# Side-chain swaps in an antibody against a bacterial peptidase domain

We start with an antibody Fv, modelled against a bacterial Peptidase S24/S26A/S26B/S26C domain-containing protein. It sits across a patch of strands, loops and a short helix, with both chains in contact.

The target sequence: MLGKSKTYVLRVKGDSMIEDSVQDGDFIIVEEKNTANNGEMVIAMLNENEVTLKRYYREKDKIRLQPANQNLKPIFVQEENVKIQGIVIGLLRKFK

The starting design: VH: EVQLVQSGAEVKKPGESLKISCKGSGYTFTKGRIGWVRQMPGKGLEWMGIISPAKDETRYSPSFQGQVTISADKSITTAYLQWSSLKASDTAMYYCARTGEYGSLAYWGQGTLVTVSS VL: DIVMTQTPLSSPVTLGQPASISCRSSQSLDPYDGFNFLSWLQQRPGQPPRLLIYDADTRNSGVPDRFSGSGAGTDFTLKISRVEAEDVGVYYCMQYKDYPLTFGGGTKVEIK

Predicted structure:
């Protein structure tokens, strides 16, 4: 019997992933997971109170949370200080 | 508030064993790594090694590999630095320090003076 | 191992005047262009080290704004804009890019 991953939709705030074509106000489809592979776009919780949308990379014992925006710095955190909440698997954009 | 409280000063003879402690409070113990730093009298700072309580993994500076043991007990939120056989050259101040979320040594204990003499 | 070279060894300063401390690393501490794994520590006489600056230029909480850090890559500077009596002590740079973590040799700031 196969279990199914939960999915949910979030509205994007900010422009950290603008160079990966994710804009403020877009809706992202997120698969609930607590792990990620290198290069995946993730929803990550930092220190139990900051949620961020970034590309995930493991750099030895640090995690690099990489924006797709040349005006923003990557975030490096100790592995213990980041919690993956889900992986972005889709994008919805409304045009009016 | 993050606090690191170290065990008291020690006076020992060469050949004796010693285990000093660093008790953390004010944070979730598995969210920070605990490093040990030696400062010989009148000298600078030397990183000895670090433990991740979450992963129960320890890394040593090459200069201290095999010379000391670093360990932690999560149930009492305490890290340890241990010698099986002290030498006079082990006379120094020993600090524990906790990493901040970005990996720098953000929080420091008060130090433990270890004096090893005949 | 990343070698940290710190200058000067000693910095006698007239009270109220600026001080500047230099730190050079044997490897770049900025592997991804924009984050430098470099911190500055202050050790006052008889006290443990205290974190002043991380990411080369970000002041730690509670650190007065007369302390500033700058630089990138392999060259970094700590400046004290107006030295006060309480700033006497030894200052260390430290890299936290790779294990083993390594420190500069220290710079003693003292009032002349």
């Amino acid at each position: 019997m196969l279990g199914k991953s939960k999915t949910y939709v979030l509205r994007v705030k900010g422009d950290s992933m603008i160079e990966d074509s994710v804009q403020d106000g877009d809706f992202i489809i997120v698969e609930e997971k607590n792990t990620a592979n290198n290069g995946e776009m993730v929803i990550a919780m930092l220190n139990e109170n900051e949620v961020t949308l970034k590309r995930y990379y493991r750099e030895k014992d640090k995690i690099r949370l990489q924006p797709a925006n040349q005006n923003l710095k990557p975030i490096f955190v100790q592995e213990e200080n980041v919690k993956i909440q889900g992986i972005v698997i889709g994008l919805l954009r409304k045009f009016k | 508030e993050v606090q690191l409280v170290q065990s008291g000063a020690e006076v020992k003879k060469p050949g004796e064993s010693l285990k000093i402690s660093c008790k953390g409070s004010g944070y979730t113990f598995t969210k920070g790594r605990i490093g040990w730093v030696r400062q010989m009298p009148g000298k600078g700072l030397e990183w000895m090694g670090i433990i991740s309580p979450a992963k129960d993994e320890t890394r040593y500076s090459p200069s201290f590999q095999g010379q000391v043991t670093i360990s932690a007990d999560k149930s009492i939120t305490t890290a340890y630095l241990q010698w099986s056989s002290l030498k006079a050259s082990d006379t120094a101040m020993y600090y524990c320090a906790r990493t901040g979320e970005y990996g720098s040594l953000a929080y420091w204990g008060q130090g433990t003076l270890v004096t090893v003499s005949s | 191992d990343i070698v940290m070279t710190q200058t000067p060894l000693s910095s006698p300063v007239t009270l109220g005047q600026p001080a500047s401390i230099s730190c050079r690393s044997s490897q770049s501490l900025d592997p991804y262009d924009g984050f430098n794994f470099l911190s500055w520590l202050q050790q006052r006489p008889g006290q443990p080290p205290r974190l002043l600056i991380y990411d080369a230029d970000t002041r730690n909480s509670g650190v007065p704004d007369r302390f500033s850090g700058s630089g990138a890559g392999t060259d970094f500077t700590l400046k004290i804009s107006r030295v006060e009596a309480e700033d006497v002590g030894v200052y260390y740079c430290m890299q936290y890019k790779d294990y083993p973590l390594t420190f500069g040799g220290g710079t003693k700031v003292e009032i002349k």

Numbering runs sequentially along each chain and follows no antibody scheme. The heavy chain faces acidic ground: its Lys31 pairs with target Glu48, its Arg33 with target Asp61 and Glu80, and its Lys55 with target Glu79. Light-chain Tyr32, Phe35 and Phe37 gather around target Phe76. All structures and binding effects here are model predictions, so experiments might tell a different story.

Candidate 1. We begin with heavy-chain E101M, in CDR-H3. Glu101 hydrogen-bonds to target Asn47, rests against Asn47 and Asn81, and pairs backbone to backbone with Gln78. E101M is a predicted gain for binding, and it becomes the running best. Methionine gives up the bond to Asn47, keeps the other contacts and reaches target Val77, while heavy-chain Thr99 picks up a hydrogen bond to target Gln78. A flexible, nonpolar side chain probably suits this partly greasy spot better than a charge does.

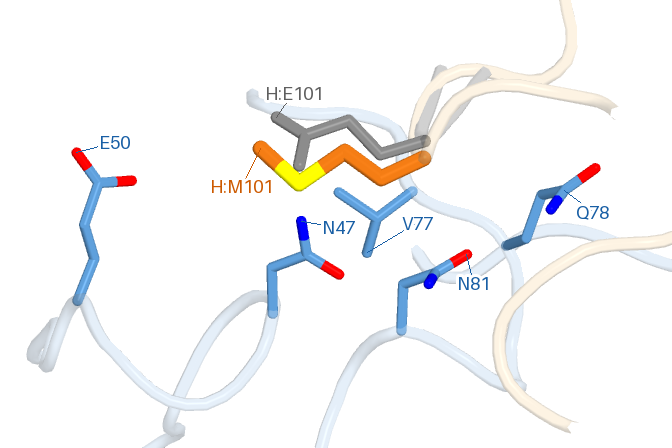
Heavy-chain E101M, with the old side chain in gray, the new one in orange, and target residues including Asn47, Val77, Gln78 and Asn81 in blue. Throughout, dashed lines are the polar contacts of just the one model drawn; some don't hold up in repeat predictions, and the text doesn't count them.

Candidate 2. Next comes light-chain Y32A, in CDR-L1. Tyr32 hydrogen-bonds to target Glu59 and lies against Glu59, Arg64 and Phe76. For the binder carrying Y32A, predicted association with the target is on par with the running best, so we keep tyrosine. Alanine holds only the Phe76 contact, but light-chain Pro31 now meets that ring too, which may offset the loss.

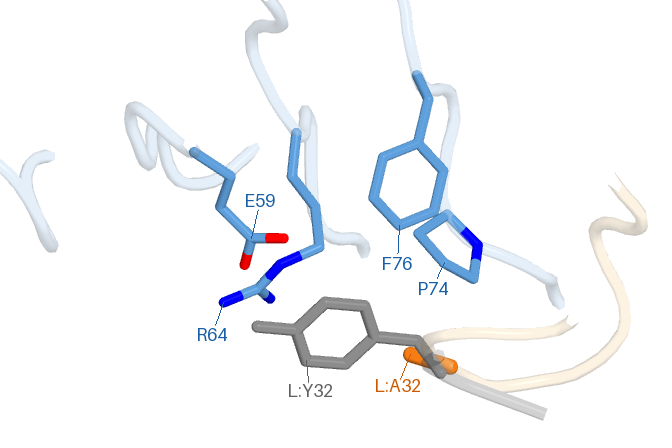
Light-chain Y32A beside target Glu59, Arg64, Pro74 and Phe76.

Candidate 3. Here we pair heavy-chain T30V, in CDR-H1, with light-chain F35L, in CDR-L1. Thr30 only grazes target Glu80, while Phe35 leans on target Phe76. In silico, this variant's affinity declines relative to the running best, and we drop both swaps. Val30 still just brushes Glu80, and Leu35 touches target Pro74 as well as Phe76. Elsewhere, heavy-chain Gly100 loses its backbone hydrogen bond to target Gln78. That may contribute, but we cannot assign the decline to either swap.

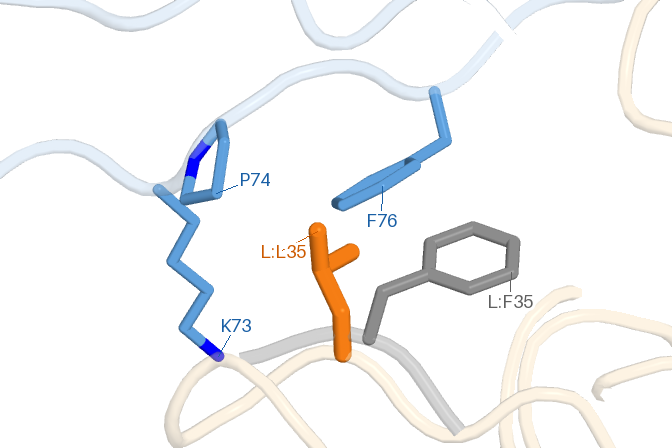
Light-chain F35L beside target Lys73, Pro74 and Phe76.

Candidate 4. Now take heavy-chain A54Y, in CDR-H2, with light-chain F35V. Ala54 hardly reaches target Glu80, and Phe35, as before, sits against target Phe76. The pair is a computed gain for binding, and both swaps join the running best. Tyr54 lies along target Glu79 and Glu80 in the helix, and Val35 fits against target Lys73, Pro74 and Phe76. Broader packing at either site could be the reason, and this comparison cannot separate them.

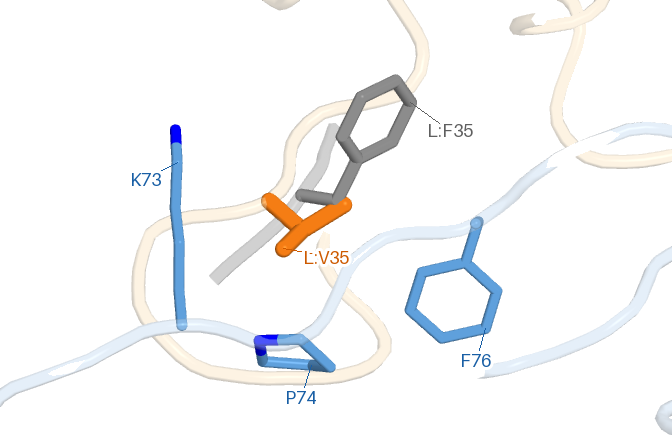
Light-chain F35V beside target Lys73, Pro74 and Phe76.

Candidate 5. Light-chain D33Y replaces a CDR-L1 aspartate that skims target Lys73. With this swap, modelled association is level with the running best, which stays as it is. Tyrosine makes only glancing contact with target Lys73 and Pro74, so the larger ring apparently finds little to hold.

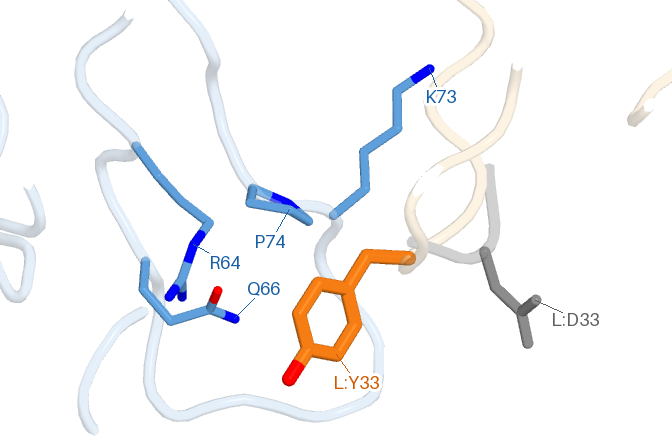
Light-chain D33Y with target Arg64, Gln66, Lys73 and Pro74.

Candidate 6. Light-chain Y96F removes a hydroxyl in CDR-L3, where Tyr96 hydrogen-bonds through its backbone to target Lys62. In silico, the variant's affinity falls far below that of the running best, and tyrosine stays. Phe96 keeps the backbone bond, so its own contacts don't explain the drop. The losses appear in CDR-H3: heavy-chain Thr99 and Gly100 let go of target Gln78, and heavy-chain Met101 leaves target Asn47. Perhaps, in this background, the hydroxyl helps position that loop.

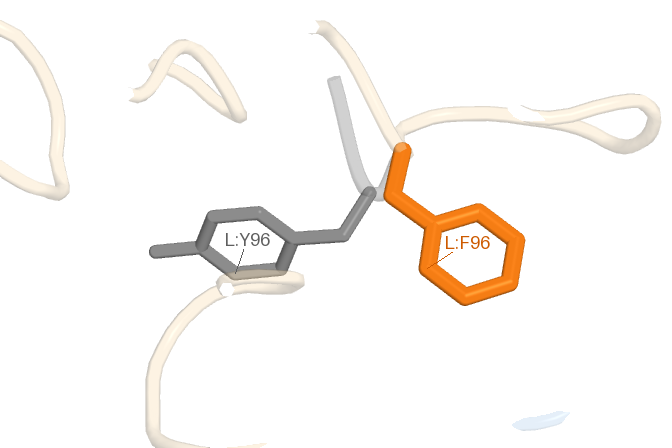
Light-chain Y96F, with no target residue near enough to be drawn.

Candidate 7. Heavy-chain G100N adds a side chain in CDR-H3, where the backbone of Gly100 hydrogen-bonds to target Gln78. G100N is a predicted gain for binding, and we carry it forward. Asn100 makes the same bond and no new target contact, while light-chain Lys97 loses a backbone bond to target Lys62. The contacts leave the gain unexplained, though replacing a flexible glycine might steady the loop.

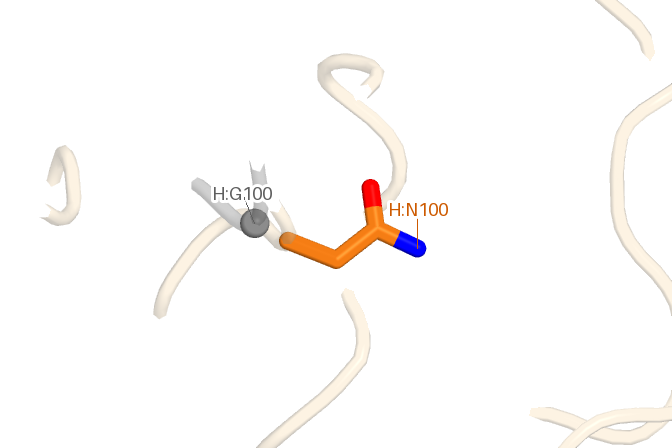
Heavy-chain G100N, with no target residue near enough to be drawn.

Candidate 8. Heavy-chain S52T adds a methyl group to a CDR-H2 serine that hydrogen-bonds to target Glu80. For the binder carrying S52T, association is expected to match the running best, so serine remains. Threonine loses the bond and scarcely meets Glu80. Heavy-chain Arg33, however, gains a salt bridge to target Asp61, which may balance things out.

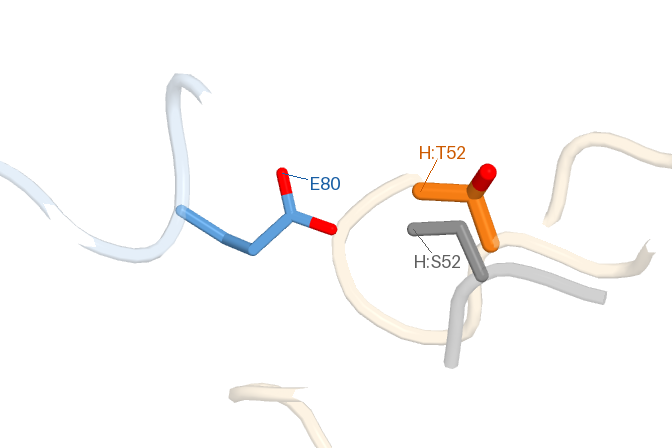
Heavy-chain S52T beside target Glu80.

Candidate 9. We now combine heavy-chain Y54F with light-chain F37L, in CDR-L1. Tyr54 covers target Glu79 and Glu80, and Phe37 touches target Lys62 and Phe76. Computed affinity is on par with the running best, and neither swap is kept. Phe54 packs as tyrosine does, whereas Leu37 retains Lys62 but loses Phe76. Light-chain Pro31 meets target Phe76, and light-chain Tyr32 and Asp33 engage target Gln66, so the surrounding loop may compensate.

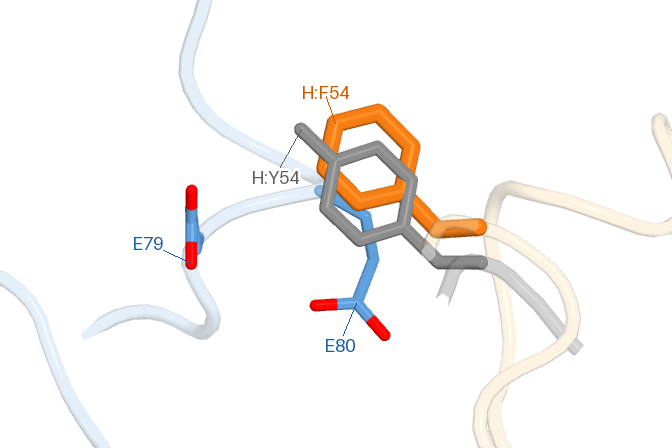
Heavy-chain Y54F beside target Glu79 and Glu80.

Candidate 10. Consider heavy-chain T99S, in CDR-H3, with light-chain D57Y, in CDR-L2. Thr99 hydrogen-bonds to target Gln78, while Asp57 has no lasting contact with the target. Together the swaps are predicted to be binding-neutral, and the running best stands. Ser99 preserves the bond and Tyr57 finds no regular partner, which is probably why so little changes.

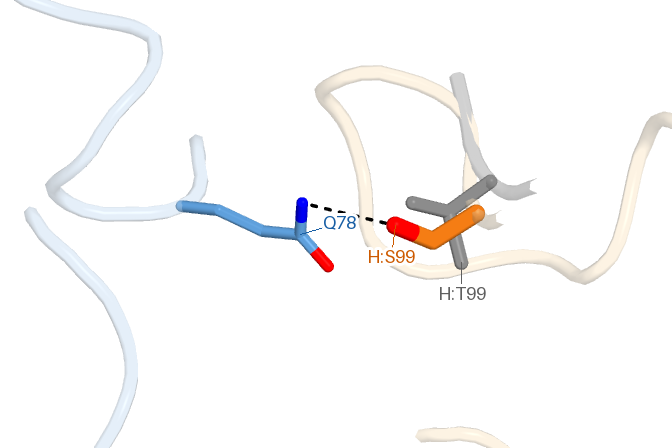
Heavy-chain T99S beside target Gln78.

Candidate 11. Light-chain D33N takes the charge off Asp33, which by now brushes target Lys73 and Pro74. For this binder, modelled association is comparable to the running best, and we leave aspartate in place. Asn33 makes no persistent target contact. Taken with the tyrosine result, this suggests a peripheral position where the negative charge matters little.

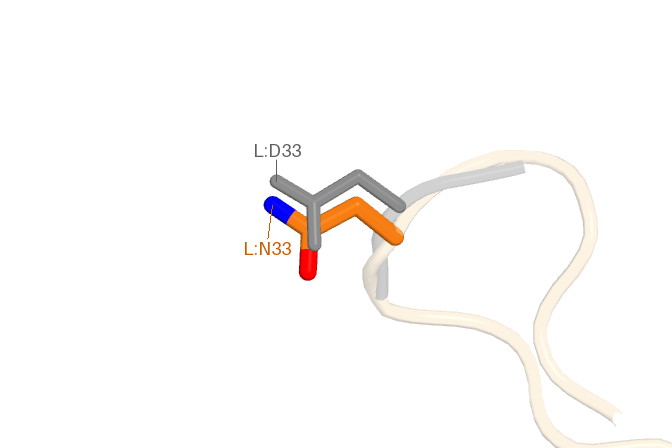
Light-chain D33N, with no target residue near enough to be drawn.

Candidate 12. Heavy-chain Y54N puts a small amide in place of the ring lying on target Glu79 and Glu80. In silico, affinity stays about level with the running best, so Tyr54 remains. Asn54 touches only Glu80, and heavy-chain Lys55 stops packing against target Glu79. An aromatic ring seems dispensable here.

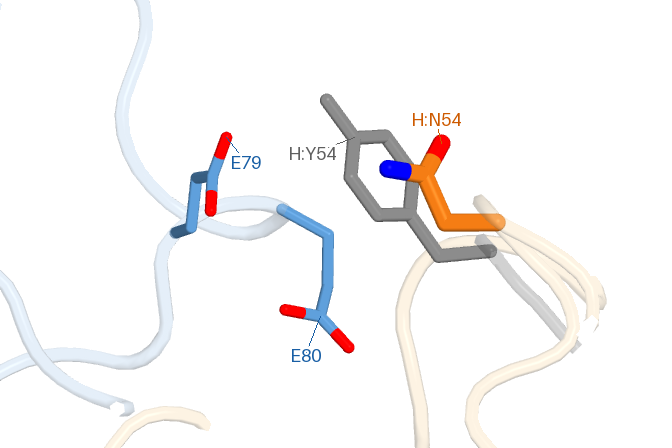
Heavy-chain Y54N beside target Glu79 and Glu80.

Candidate 13. This one joins light-chain Y32W to light-chain Y96F. Tyr32 currently rests on target Arg64 and Phe76, and Tyr96 has its backbone bond to target Lys62. The combination is binding-neutral in the model, and we don't adopt it. Trp32 adds target Pro74 to those contacts, and Phe96 keeps the bond. Notice that neither the large penalty of Y96F alone nor its CDR-H3 losses recur. Trp32 might compensate, or heavy-chain Asn100, acquired since then, might support the loop; we cannot tell which.

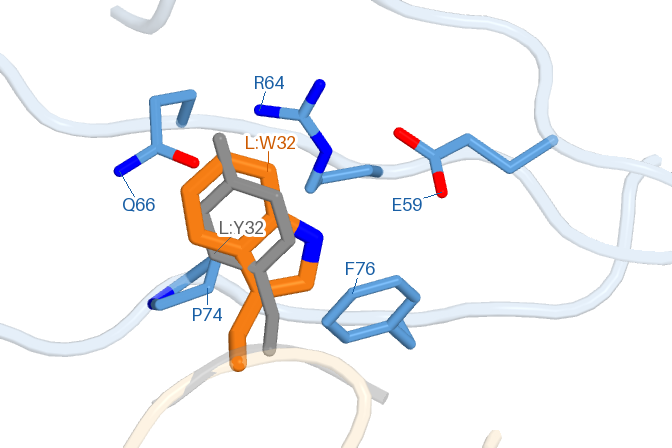
Light-chain Y32W with target Glu59, Arg64, Gln66, Pro74 and Phe76.

Candidate 14. Heavy-chain M101H takes us back to CDR-H3. Met101 now nestles among target Leu46, Asn47, Val77 and Asn81, its backbone paired with Gln78. For the binder carrying M101H, predicted association is disfavored relative to the running best, and methionine stays. Histidine keeps the backbone pairing and hydrogen-bonds to Asn47, but loses Leu46 and Val77. This echoes the original glutamate, and suggests that a polar bond here does not repay the lost nonpolar packing.

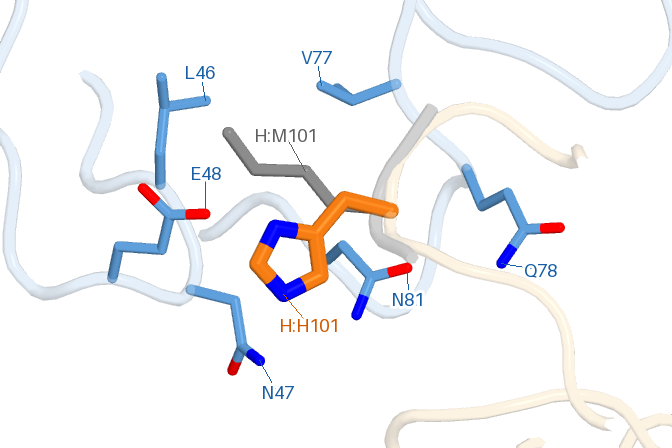
Heavy-chain M101H among target Leu46, Asn47, Glu48, Val77, Gln78 and Asn81.

Candidate 15. Heavy-chain Y54R places a positive charge where Tyr54 meets target Glu79 and Glu80. The variant's computed affinity is on par with the running best, which we retain. Arg54 lies against Glu80 and hydrogen-bonds to the backbone of Glu79, but forms no salt bridge. Heavy-chain Lys31 loses its bond to the backbone of target Glu80, and heavy-chain Lys55 its packing on target Glu79, so gains and losses plausibly cancel.

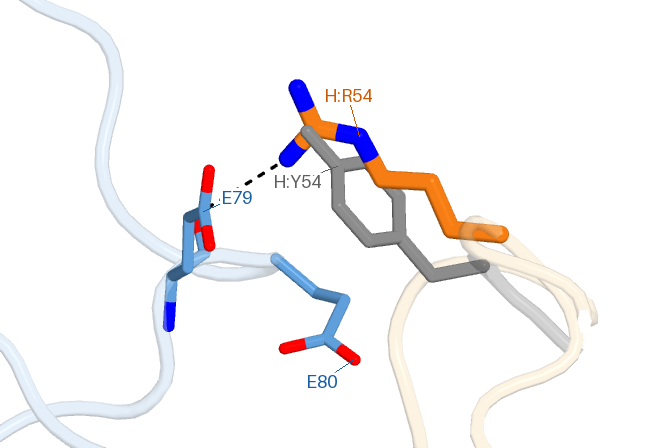
Heavy-chain Y54R beside target Glu79 and Glu80.

The overall best is candidate 7, which carries heavy-chain A54Y, G100N and E101M with light-chain F35V. It is predicted to bind far better than the start, and its interface is modelled with confidence.

Its sequence: VH: EVQLVQSGAEVKKPGESLKISCKGSGYTFTKGRIGWVRQMPGKGLEWMGIISPYKDETRYSPSFQGQVTISADKSITTAYLQWSSLKASDTAMYYCARTNMYGSLAYWGQGTLVTVSS VL: DIVMTQTPLSSPVTLGQPASISCRSSQSLDPYDGVNFLSWLQQRPGQPPRLLIYDADTRNSGVPDRFSGSGAGTDFTLKISRVEAEDVGVYYCMQYKDYPLTFGGGTKVEIK

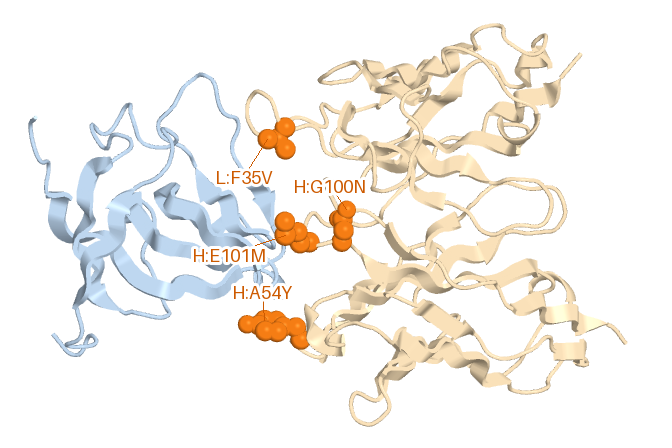
The whole final complex, with the target in pale blue, the binder in pale orange, and side chains that differ from the start as orange spheres.

So what does this target want from a binder? The predictions favor a CDR-H3 held against target Gln78 by hydrogen bonds from heavy-chain positions 99 to 101. Threonine or serine can supply the bond at 99, and asparagine is preferred to glycine at 100. Position 101 does best with flexible, nonpolar methionine, which reaches target Leu46 and Val77. Around that core, heavy-chain Lys31, Arg33 and Lys55 meet target Glu48, Glu80 and Glu79 respectively, although no swap tests those charges.

On the light chain, the favored design covers target Lys73, Pro74 and Phe76 with a compact valine at 35, a choice tested only together with heavy-chain Tyr54. Heavy-chain positions 52 and 54 and light-chain positions 32 and 33 tolerate the later alternatives tried, with no predicted benefit. The predictions argue against glutamate or histidine at heavy-chain 101, and against combining heavy-chain Val30 with light-chain Leu35. They also favor keeping tyrosine at light-chain 96, where losing the hydroxyl is tolerated in one setting and very costly in another.